The surface that this nanobody covered on the Corynebacterium lipoprotein LpqN was a β-sheet face rich in valine, threonine and methionine, bordered by an exposed strand edge, a helix and neighboring loops. Every structure and change in binding described here came from a computer prediction, and none was measured.

Target sequence: MNVIAYDKSISEAPLANATAQLEQCSAMTVEVAGITQNVTTEQRPFEADASDGYAMVQTTESGDGAPLQVYTTVAEKNGVIVTIGVSTADEASIQAVNDTLDMILERV

Starting nanobody: EVQLVESGGGLVQPGGSLRLSCAASGRTFNLKQLGWYRQAPGKGRELVAGINVLVGMKGYADSVKGRFTISRDNAKNTLYLQMNSLRPEDTAVYYCAFGSVPLPFPGPVPYDYWGQGTLVTVSS

A model of the two together, with the target as the first chain:
């Protein structure tokens, strides 16, 4: 789990636009060191005490055939952007990220 | 803050090539995601190509894979999109976008800054 917090840029529309873009669902082909992978991005529910935010799961196949998943949430409150991610997306890990986000948002 | 200016759009025949440029100015040190979007008439914006800044990982939509190449010149704060083997369905307004939210993979995420767009028309 990694947590990043920083001051918002001057744009007040970007998180709302990202939510609309996620509803269109994306599949991308990515290349790293000559290795090609397919990555999908799917929206997940976002329910936090924030002025704006979103949550998503990015999924790709690993070399073992098991999916690699990353859950990411982004929230804005009081001019601060908080990003939390974890490199697994089982429900217990998602709940832990969301609980951590709630705790941070109470203090911003 | 950050200003983005696209250039390089125009009219081209099917099978032709164009290179789009996106010049960035201002405070660009906190940018983590770079991307090109396009919007065809009557349609929503779609992410065409992206770069994760931390690793330099490039991603492409299936519709352009093998034909388009995204790249950046860090010294000039410029993002490029090389578009080859253009087709009529590539006709759209192309927008560059820069965002401060890090992601492990390129994807459709909140972008903080957008250019005004450059029109690409592919027609015989």
């Amino acid at each position: 789990m990694n947590v990043i917090a920083y001051d918002k840029s001057i744009s007040e529309a970007p998180l709302a636009n990202a939510t609309a873009q996620l509803e269109q669902c994306s599949a991308m082909t990515v290349e790293v060191a000559g290795i090609t992978q397919n990555v999908t991005t799917e929206q997940r529910p976002f329910e936090a005490d924030a002025s704006d935010g979103y949550a998503m799961v990015q999924t790709t196949e690993s070399g073992d055939g098991a999916p690699l998943q990353v859950y990411t949430t982004v929230a804005e409150k009081n001019g601060v952007i908080v990003t939390i991610g974890v490199s697994t997306a089982d429900e217990a890990s998602i709940q832990a990220v969301n609980d951590t986000l709630d705790m941070i948002l109470e203090r911003v | 803050e950050v200003q983005l200016v696209e250039s390089g759009g125009g009219l081209v025949q099917p099978g032709g090539s164009l290179r789009l440029s996106c010049a960035a100015s201002g405070r660009t040190f906190n940018l983590k995601q770079l991307g090109w979007y396009r919007q065809a008439p009557g349609k929503g914006r779609e992410l065409v190509a992206g770069i994760n800044v931390l690793v330099g990982m490039k991603g492409y939509a299936d519709s352009v894979k093998g034909r388009f190449t995204i790249s950046r010149d860090n010294a000039k704060n410029t993002l490029y999109l090389q578009m080859n083997s253009l087709r009529p369905e590539d006709t759209a307004v192309y927008y560059c976008a820069f965002g401060s939210v890090p992601l492990p993979f390129p994807g459709p995420v909140p972008y903080d800054y957008w250019g005004q767009g450059t029109l690409v028309t592919v027609s015989s």

In the starting model, the backbones of binder K58 and Y60 paired with the strand edge at target E31 and T29. The binder's CDR3 loop lay across the sheet and reached the helix at target A18. Residues are numbered sequentially along each chain, without an antibody numbering scheme. Each variant was made from the parent, meaning the best design up to that point, and all mutations were in the binder.

K58G and L103Q changed a CDR2 lysine whose backbone bonded to target E31 and a CDR3 leucine resting on target M56 and T72. The variant was predicted to bind much more weakly and was dropped. It could not be placed reliably on the target. Glycine may have loosened the paired strand, and glutamine may have suited the largely nonpolar sheet poorly.

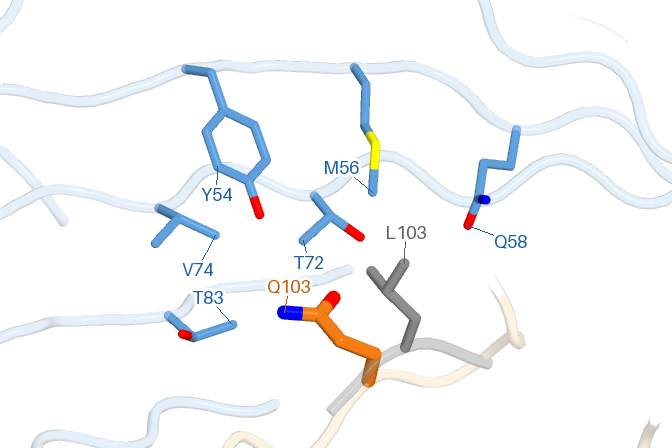
L103Q near target M56, T72 and V74, with the old side chain gray, the new one orange and target residues blue. Dashes in these pictures mark polar contacts in a single prediction; the discussion ignores those that don't recur across predictions.

P104L replaced a proline lying against target V70, while F105Y added a hydroxyl to a residue that contacted target V39, Q58 and T60. Predicted binding was weaker, so the starting design remained the parent. No dependable pose emerged. Burying a hydroxyl without a partner could have been costly, though the effects of the two mutations were not separated.

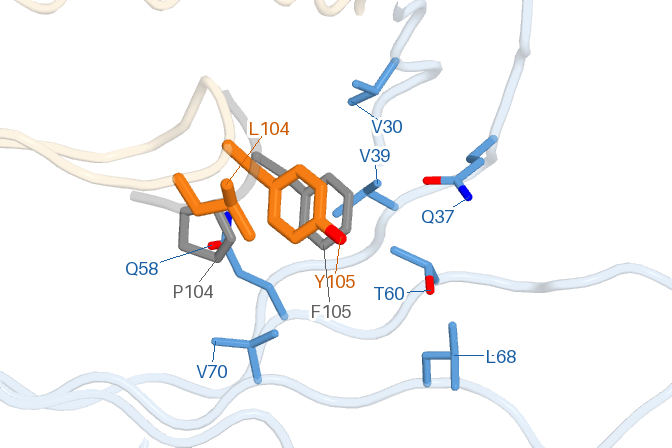
F105Y and P104L with target V39, Q58, T60 and V70.

P108Y and V109G altered a proline that touched target S26 and T41 and a valine that touched target M56. This variant was predicted to bind much more tightly and became the parent. The pose shifted, with binder Y108 settling among target Q21, L22, M28, T41 and M56 and its backbone hydrogen-bonding to target Y54. Binder G109 only grazed target A18 and Y54, and binder F105 gained target V70 while losing its backbone bond to target Q58. The large ring probably filled the space between helix and sheet better than proline had, perhaps helped by the change beside it.

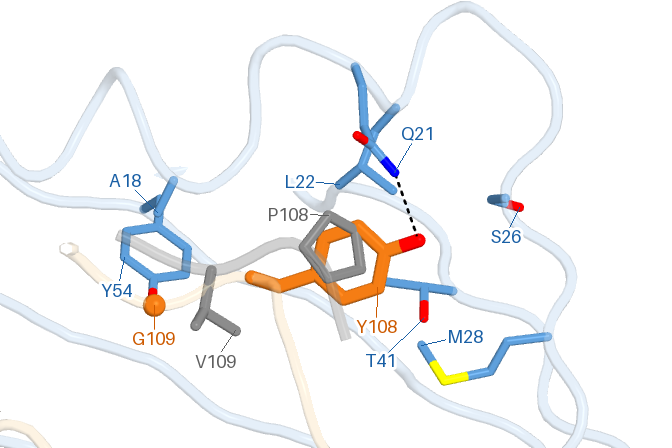
P108Y and V109G among target Q21, L22, M28, T41 and Y54.

G56R changed a CDR2 glycine at the fringe of target E31, and P104I changed the proline on target V70. Tighter binding was predicted, and both mutations were carried forward. Neither new side chain made much contact: R56 brushed target E31 and V32, and I104 brushed target V70. Binder L103, however, now pressed against target T72, V74 and T83. Removing the proline may have let this neighbor seat better, although a contribution from the arginine could not be excluded.

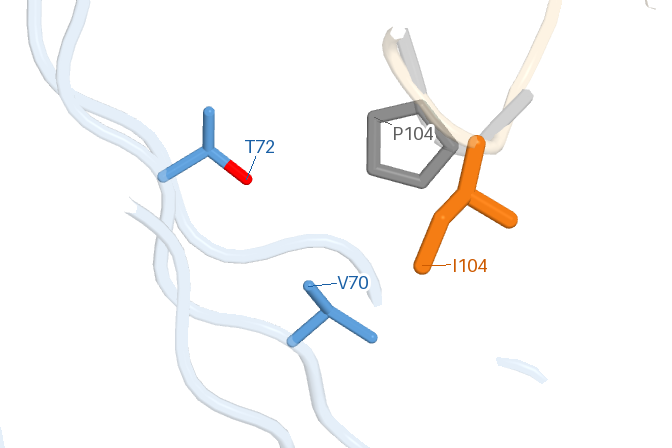
P104I beside target V70 and T72.

V101N, G107L and Y108F came together. The valine had contacted target Y6, the glycine had skimmed target Q21, and the tyrosine had sat between helix and sheet, hydrogen-bonded to the backbone of target S26. Modelled binding weakened sharply, and the parent was kept. With no trustworthy pose, the lost hydroxyl, crowding at binder position 107 and added polarity at 101 all remained possible causes.

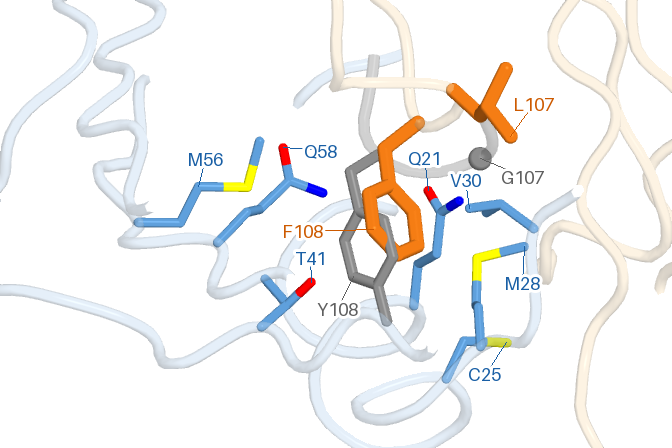
Y108F and G107L with target Q21, M28, T41 and M56.

V101W and P102I replaced two residues that leaned on target Y6, and G107S replaced the glycine near target Q21. The combination was predicted to bind much more weakly and was set aside. Its placement was uncertain. Tryptophan may have been too bulky, or the loop may have depended on the backbone shapes that proline and glycine favor.

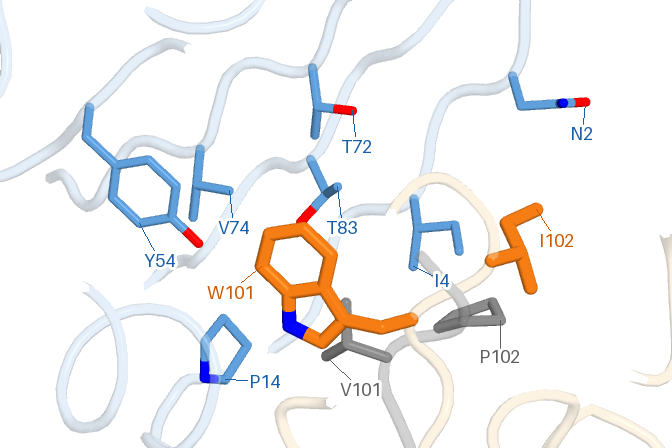
V101W and P102I near target I4, P14, V74 and T83.

R56W, I104V and G109R affected residues in light contact with the target, the first at E31 and V32, the second at V70 and the third at A18 and Y54. Much weaker binding was predicted, and none was retained. The model found no convincing arrangement. A lightly touching residue need not have room to grow, and arginine at binder position 109 might have collided with the helix.

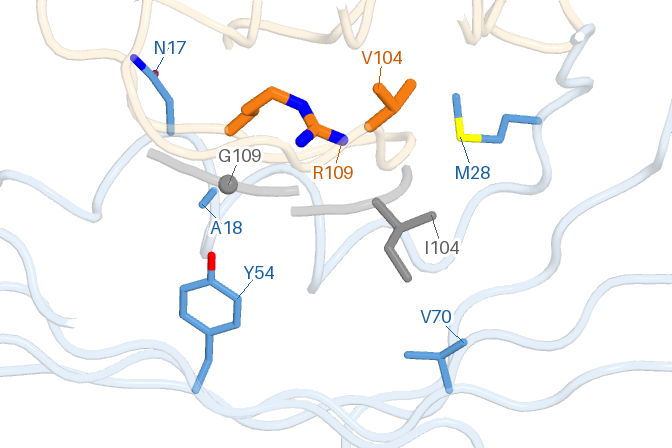
G109R and I104V overlaid on the parent's pose, with target A18, Y54 and V70.

Y108D exchanged the tyrosine between helix and sheet for aspartate, and P110Y replaced a proline nestled against target L15 and I81. The pair was expected to bind far more weakly and was discarded. New contacts could not be assigned with confidence. A short, charged side chain would probably be a poor match for target L22 and M56, and tyrosine may have overfilled the proline's site.

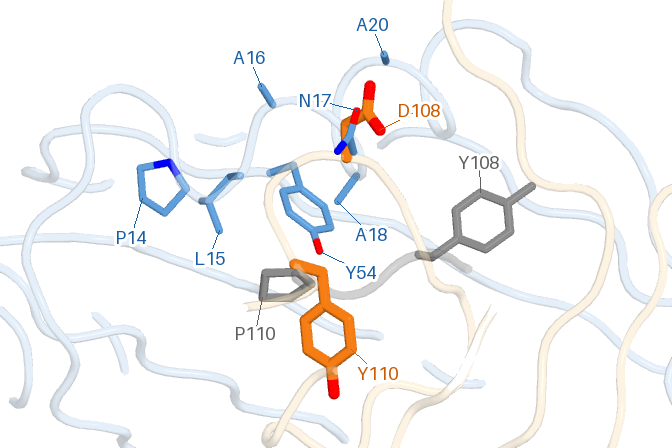
Y108D and P110Y overlaid on the parent's pose, with target P14, L15, A18 and Y54.

L103N and Y108Q put amides in place of the leucine on target T72, V74 and T83 and the tyrosine on target Q21, L22, M28, T41 and M56. The parent stayed, as this variant was predicted to bind much more weakly. It had no well-defined pose. Amides are costly to take out of water, and these likely covered the two patches less well than the original side chains.

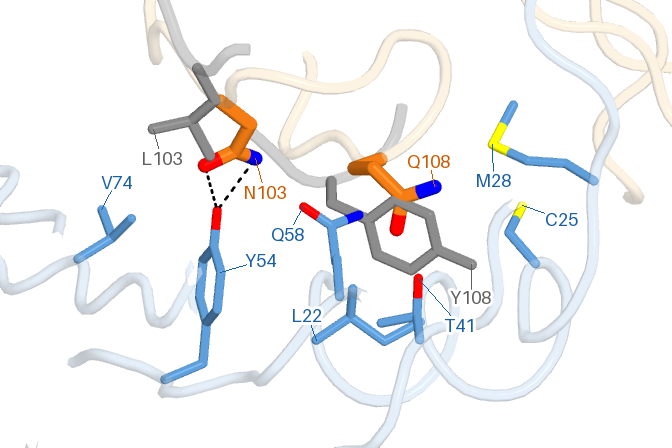
Y108Q and L103N with target L22, M28, T41 and V74.

I104L changed a residue just within reach of target V70, and P110I changed the proline on target L15 and I81. Predicted binding was essentially unchanged, and the mutations were not adopted. Binder L104 remained peripheral, while I110 kept the proline's partners and added target P14. Binder Y108 traded its hydrogen bond to target S26 for one to target T41. Both mutated sites apparently accepted another aliphatic side chain of moderate size.

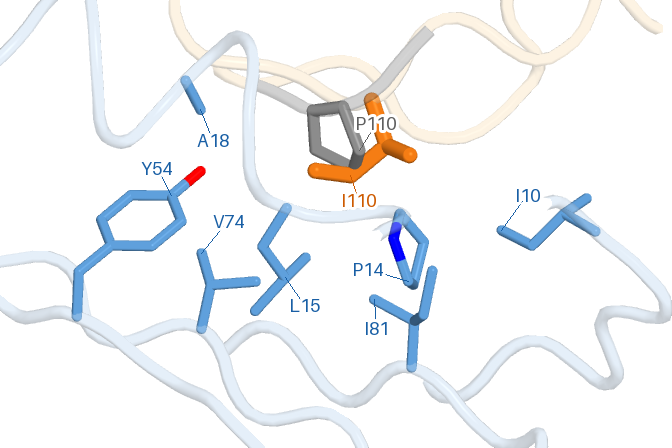
P110I beside target P14, L15 and I81.

L31A and Q33N altered CDR1 residues with no consistent target contact, and G109P altered the glycine that grazed target A18 and Y54. The variant was predicted to bind more tightly and took over as parent. Binder P109 sat against target L15 and A18, with a backbone hydrogen bond to target Y54. In the binder framework, Y37 bonded to target Q21 and the R45 backbone to target N17, while binder L47 lost its backbone bond to target Q21. Proline plausibly fixed the loop in a shape that fitted the helix, though the CDR1 mutations could have acted indirectly.

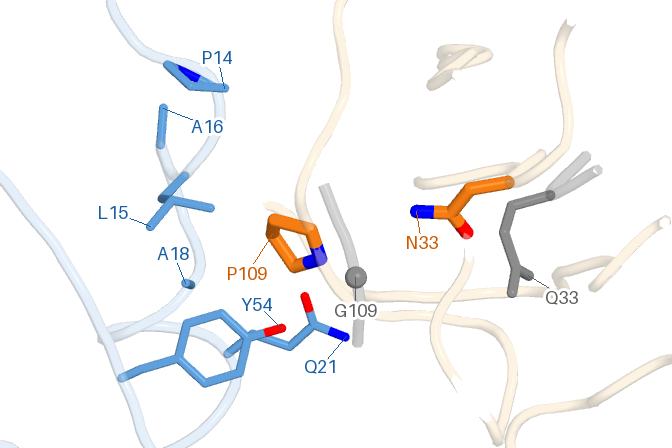
G109P and Q33N with target L15, A18, Q21 and Y54.

P106L replaced a proline that lightly touched target M28 and V30, and Y113P replaced a tyrosine lying on target I10. Computed binding was much weaker, leaving the parent in place. No reliable complex was obtained. Removing one proline and introducing another may have reshaped CDR3, besides taking the aromatic ring away from target I10.

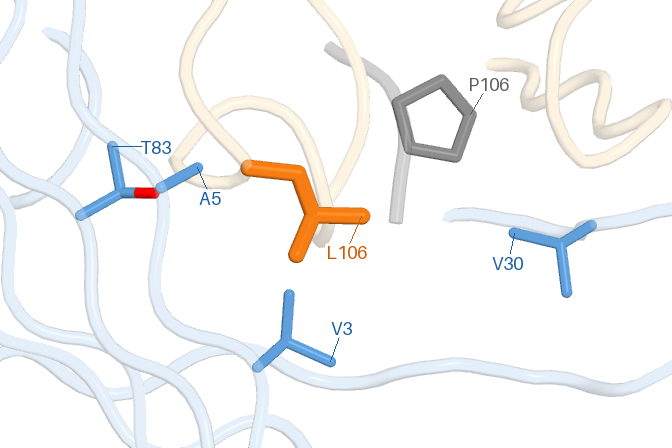
P106L overlaid on the parent's pose, with target V3, A5, V30 and T83.

K58M and G107A changed two residues that hydrogen-bonded through their backbones, the lysine to target E31 and the glycine by now to target Q21. Together they were predicted to make binding much weaker and were dropped. The pose was unresolved. Both replacements could in principle form the same bonds, so the contacts did not explain the loss. One possibility is that binder position 107 needed a conformation or a tight space suited to glycine.

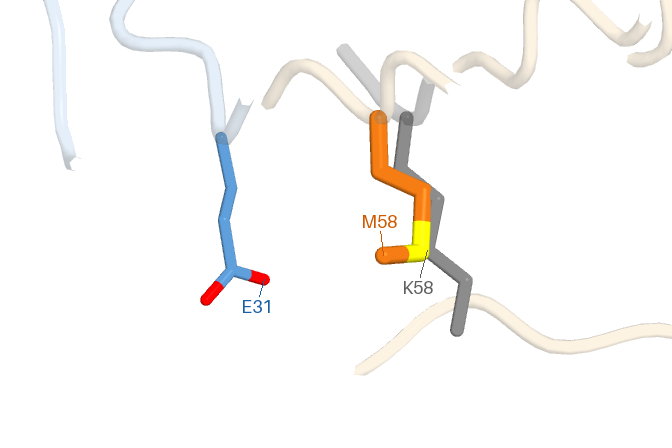
K58M next to target E31.

R27L, K58W and G59M replaced an arginine at the margin of target I10, the lysine paired with target E31, and a glycine skirting target T29 and V30. The prediction was for far weaker binding, and the parent stood. The nanobody had no settled position. Extra bulk at binder positions 58 and 59 may have kept the two strands from pairing.

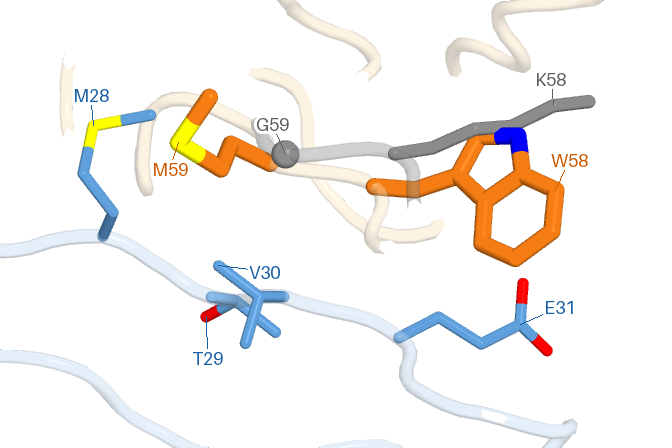
K58W and G59M along target M28, T29, V30 and E31.

F105E, Y111H and Y113G changed three aromatic residues of CDR3. The phenylalanine had covered target V30, V39, Q58, T60 and V70, binder Y111 had paired its backbone with that of target P14, and binder Y113 had rested on target I10. This variant was predicted to bind much more weakly and was not kept. Its contacts were indeterminate. A carboxylate among the valines would likely be unfavorable, and losing the tyrosines may have added to the cost.

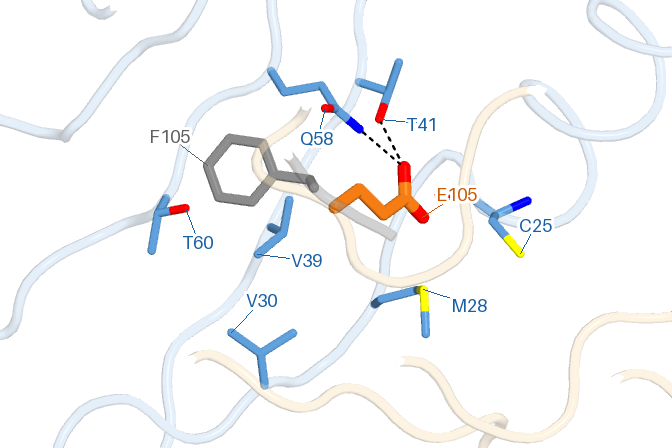
F105E among target V30, V39, Q58 and T60.

G59V added a branched side chain beside target T29 and V30, and Y111F removed the hydroxyl from the residue backbone-bonded to target P14. Predicted binding weakened greatly, so neither was carried forward. The model offered no credible pose. Valine could have obstructed the strand pairing, as methionine there might also have done, but a role for the hydroxyl was not ruled out.

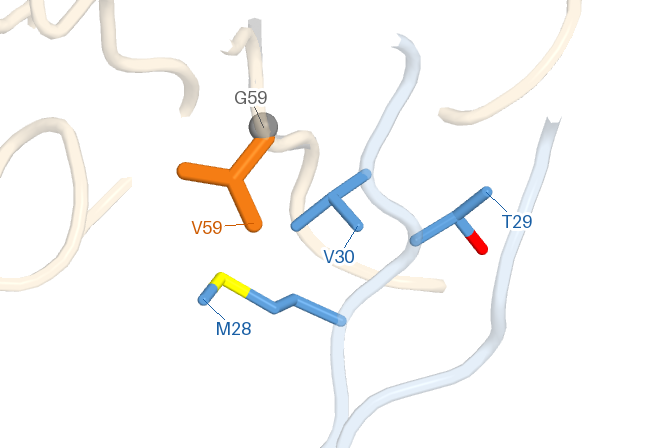
G59V overlaid on the parent's pose, with target M28, T29 and V30.

R56G and P109V restored two starting residues. The arginine had brushed target E31 and V32, and the proline had contacted target L15 and A18 and bonded to target Y54. The variant was predicted to bind more weakly, and the parent was retained. Binder G56 made the same faint contacts as arginine, but V109 scarcely reached target A18 and Y54, and the framework bonds to target Q21 and N17 disappeared. Those bonds had arrived with the proline and now left with it, suggesting that it helped position the binder, although it was never mutated alone.

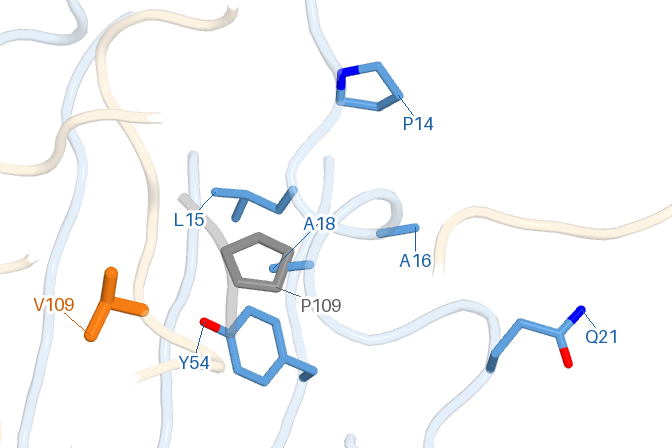
P109V with target L15, A18, Q21 and Y54.

G107R and Y108A changed the glycine bonded to target Q21 and the tyrosine lodged against target Q21, L22, T41 and M56. Much weaker binding was predicted, and the variant was set aside. It could not be positioned with any certainty. Alanine presumably left the tyrosine's site empty, while arginine may have disrupted the adjoining turn.

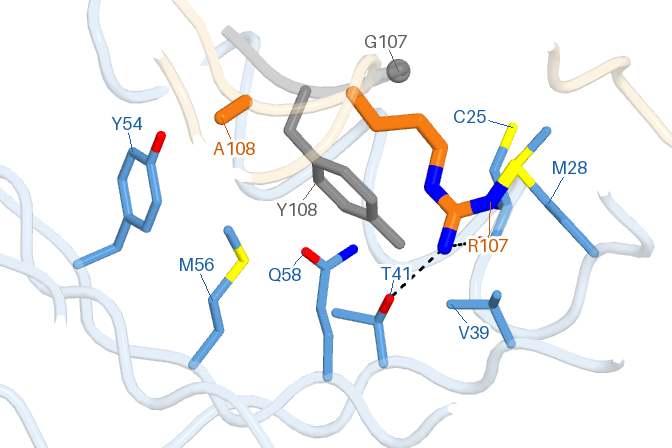
Y108A and G107R near target M28, T41, Y54 and M56.

The best design overall carried L31A, Q33N, G56R, P104I, P108Y and V109P, the last reached by way of glycine. It was predicted to bind much more tightly than the starting nanobody, and its interface was modelled with confidence.

Final nanobody: EVQLVESGGGLVQPGGSLRLSCAASGRTFNAKNLGWYRQAPGKGRELVAGINVLVRMKGYADSVKGRFTISRDNAKNTLYLQMNSLRPEDTAVYYCAFGSVPLIFPGYPPYDYWGQGTLVTVSS

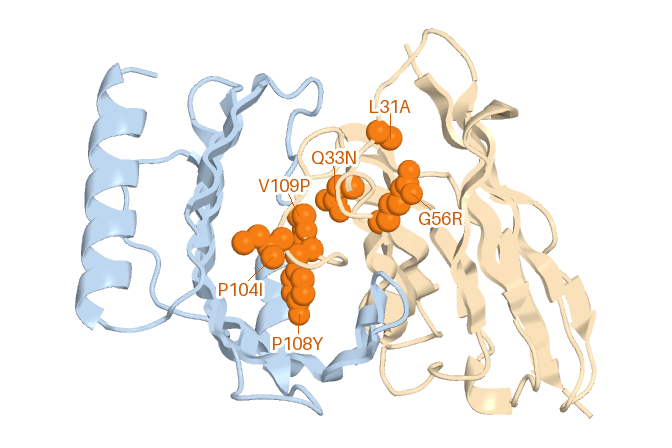
The whole final complex, with the target pale blue, the binder pale orange and side chains that differ from the start as orange spheres.

On this target, the predictions favored a CDR3 that laid nonpolar side chains across the sheet. Binder Y108 occupied the space by target L22, T41 and M56, binder F105 covered target V30, V39 and V70, and binder L103 lay on target V74 and T83. Near the helix, they favored proline at binder position 109 and a moderate aliphatic residue, proline or isoleucine, at 110. Binder position 104 was peripheral and accepted isoleucine or leucine. Backbone hydrogen bonds secured the borders, from binder K58 and Y60 to target E31 and T29, and from binder G107 and Y111 to target Q21 and P14.

The predictions disfavored variants with more polar residues at binder positions 103 or 105, with any tested replacement for Y108, or with very large side chains at 109 or 110. They also favored leaving binder K58, V101 and the glycines at 59 and 107 alone. Because mutations always came in groups, these preferences were inferred from combinations, with the most support at positions that were changed repeatedly.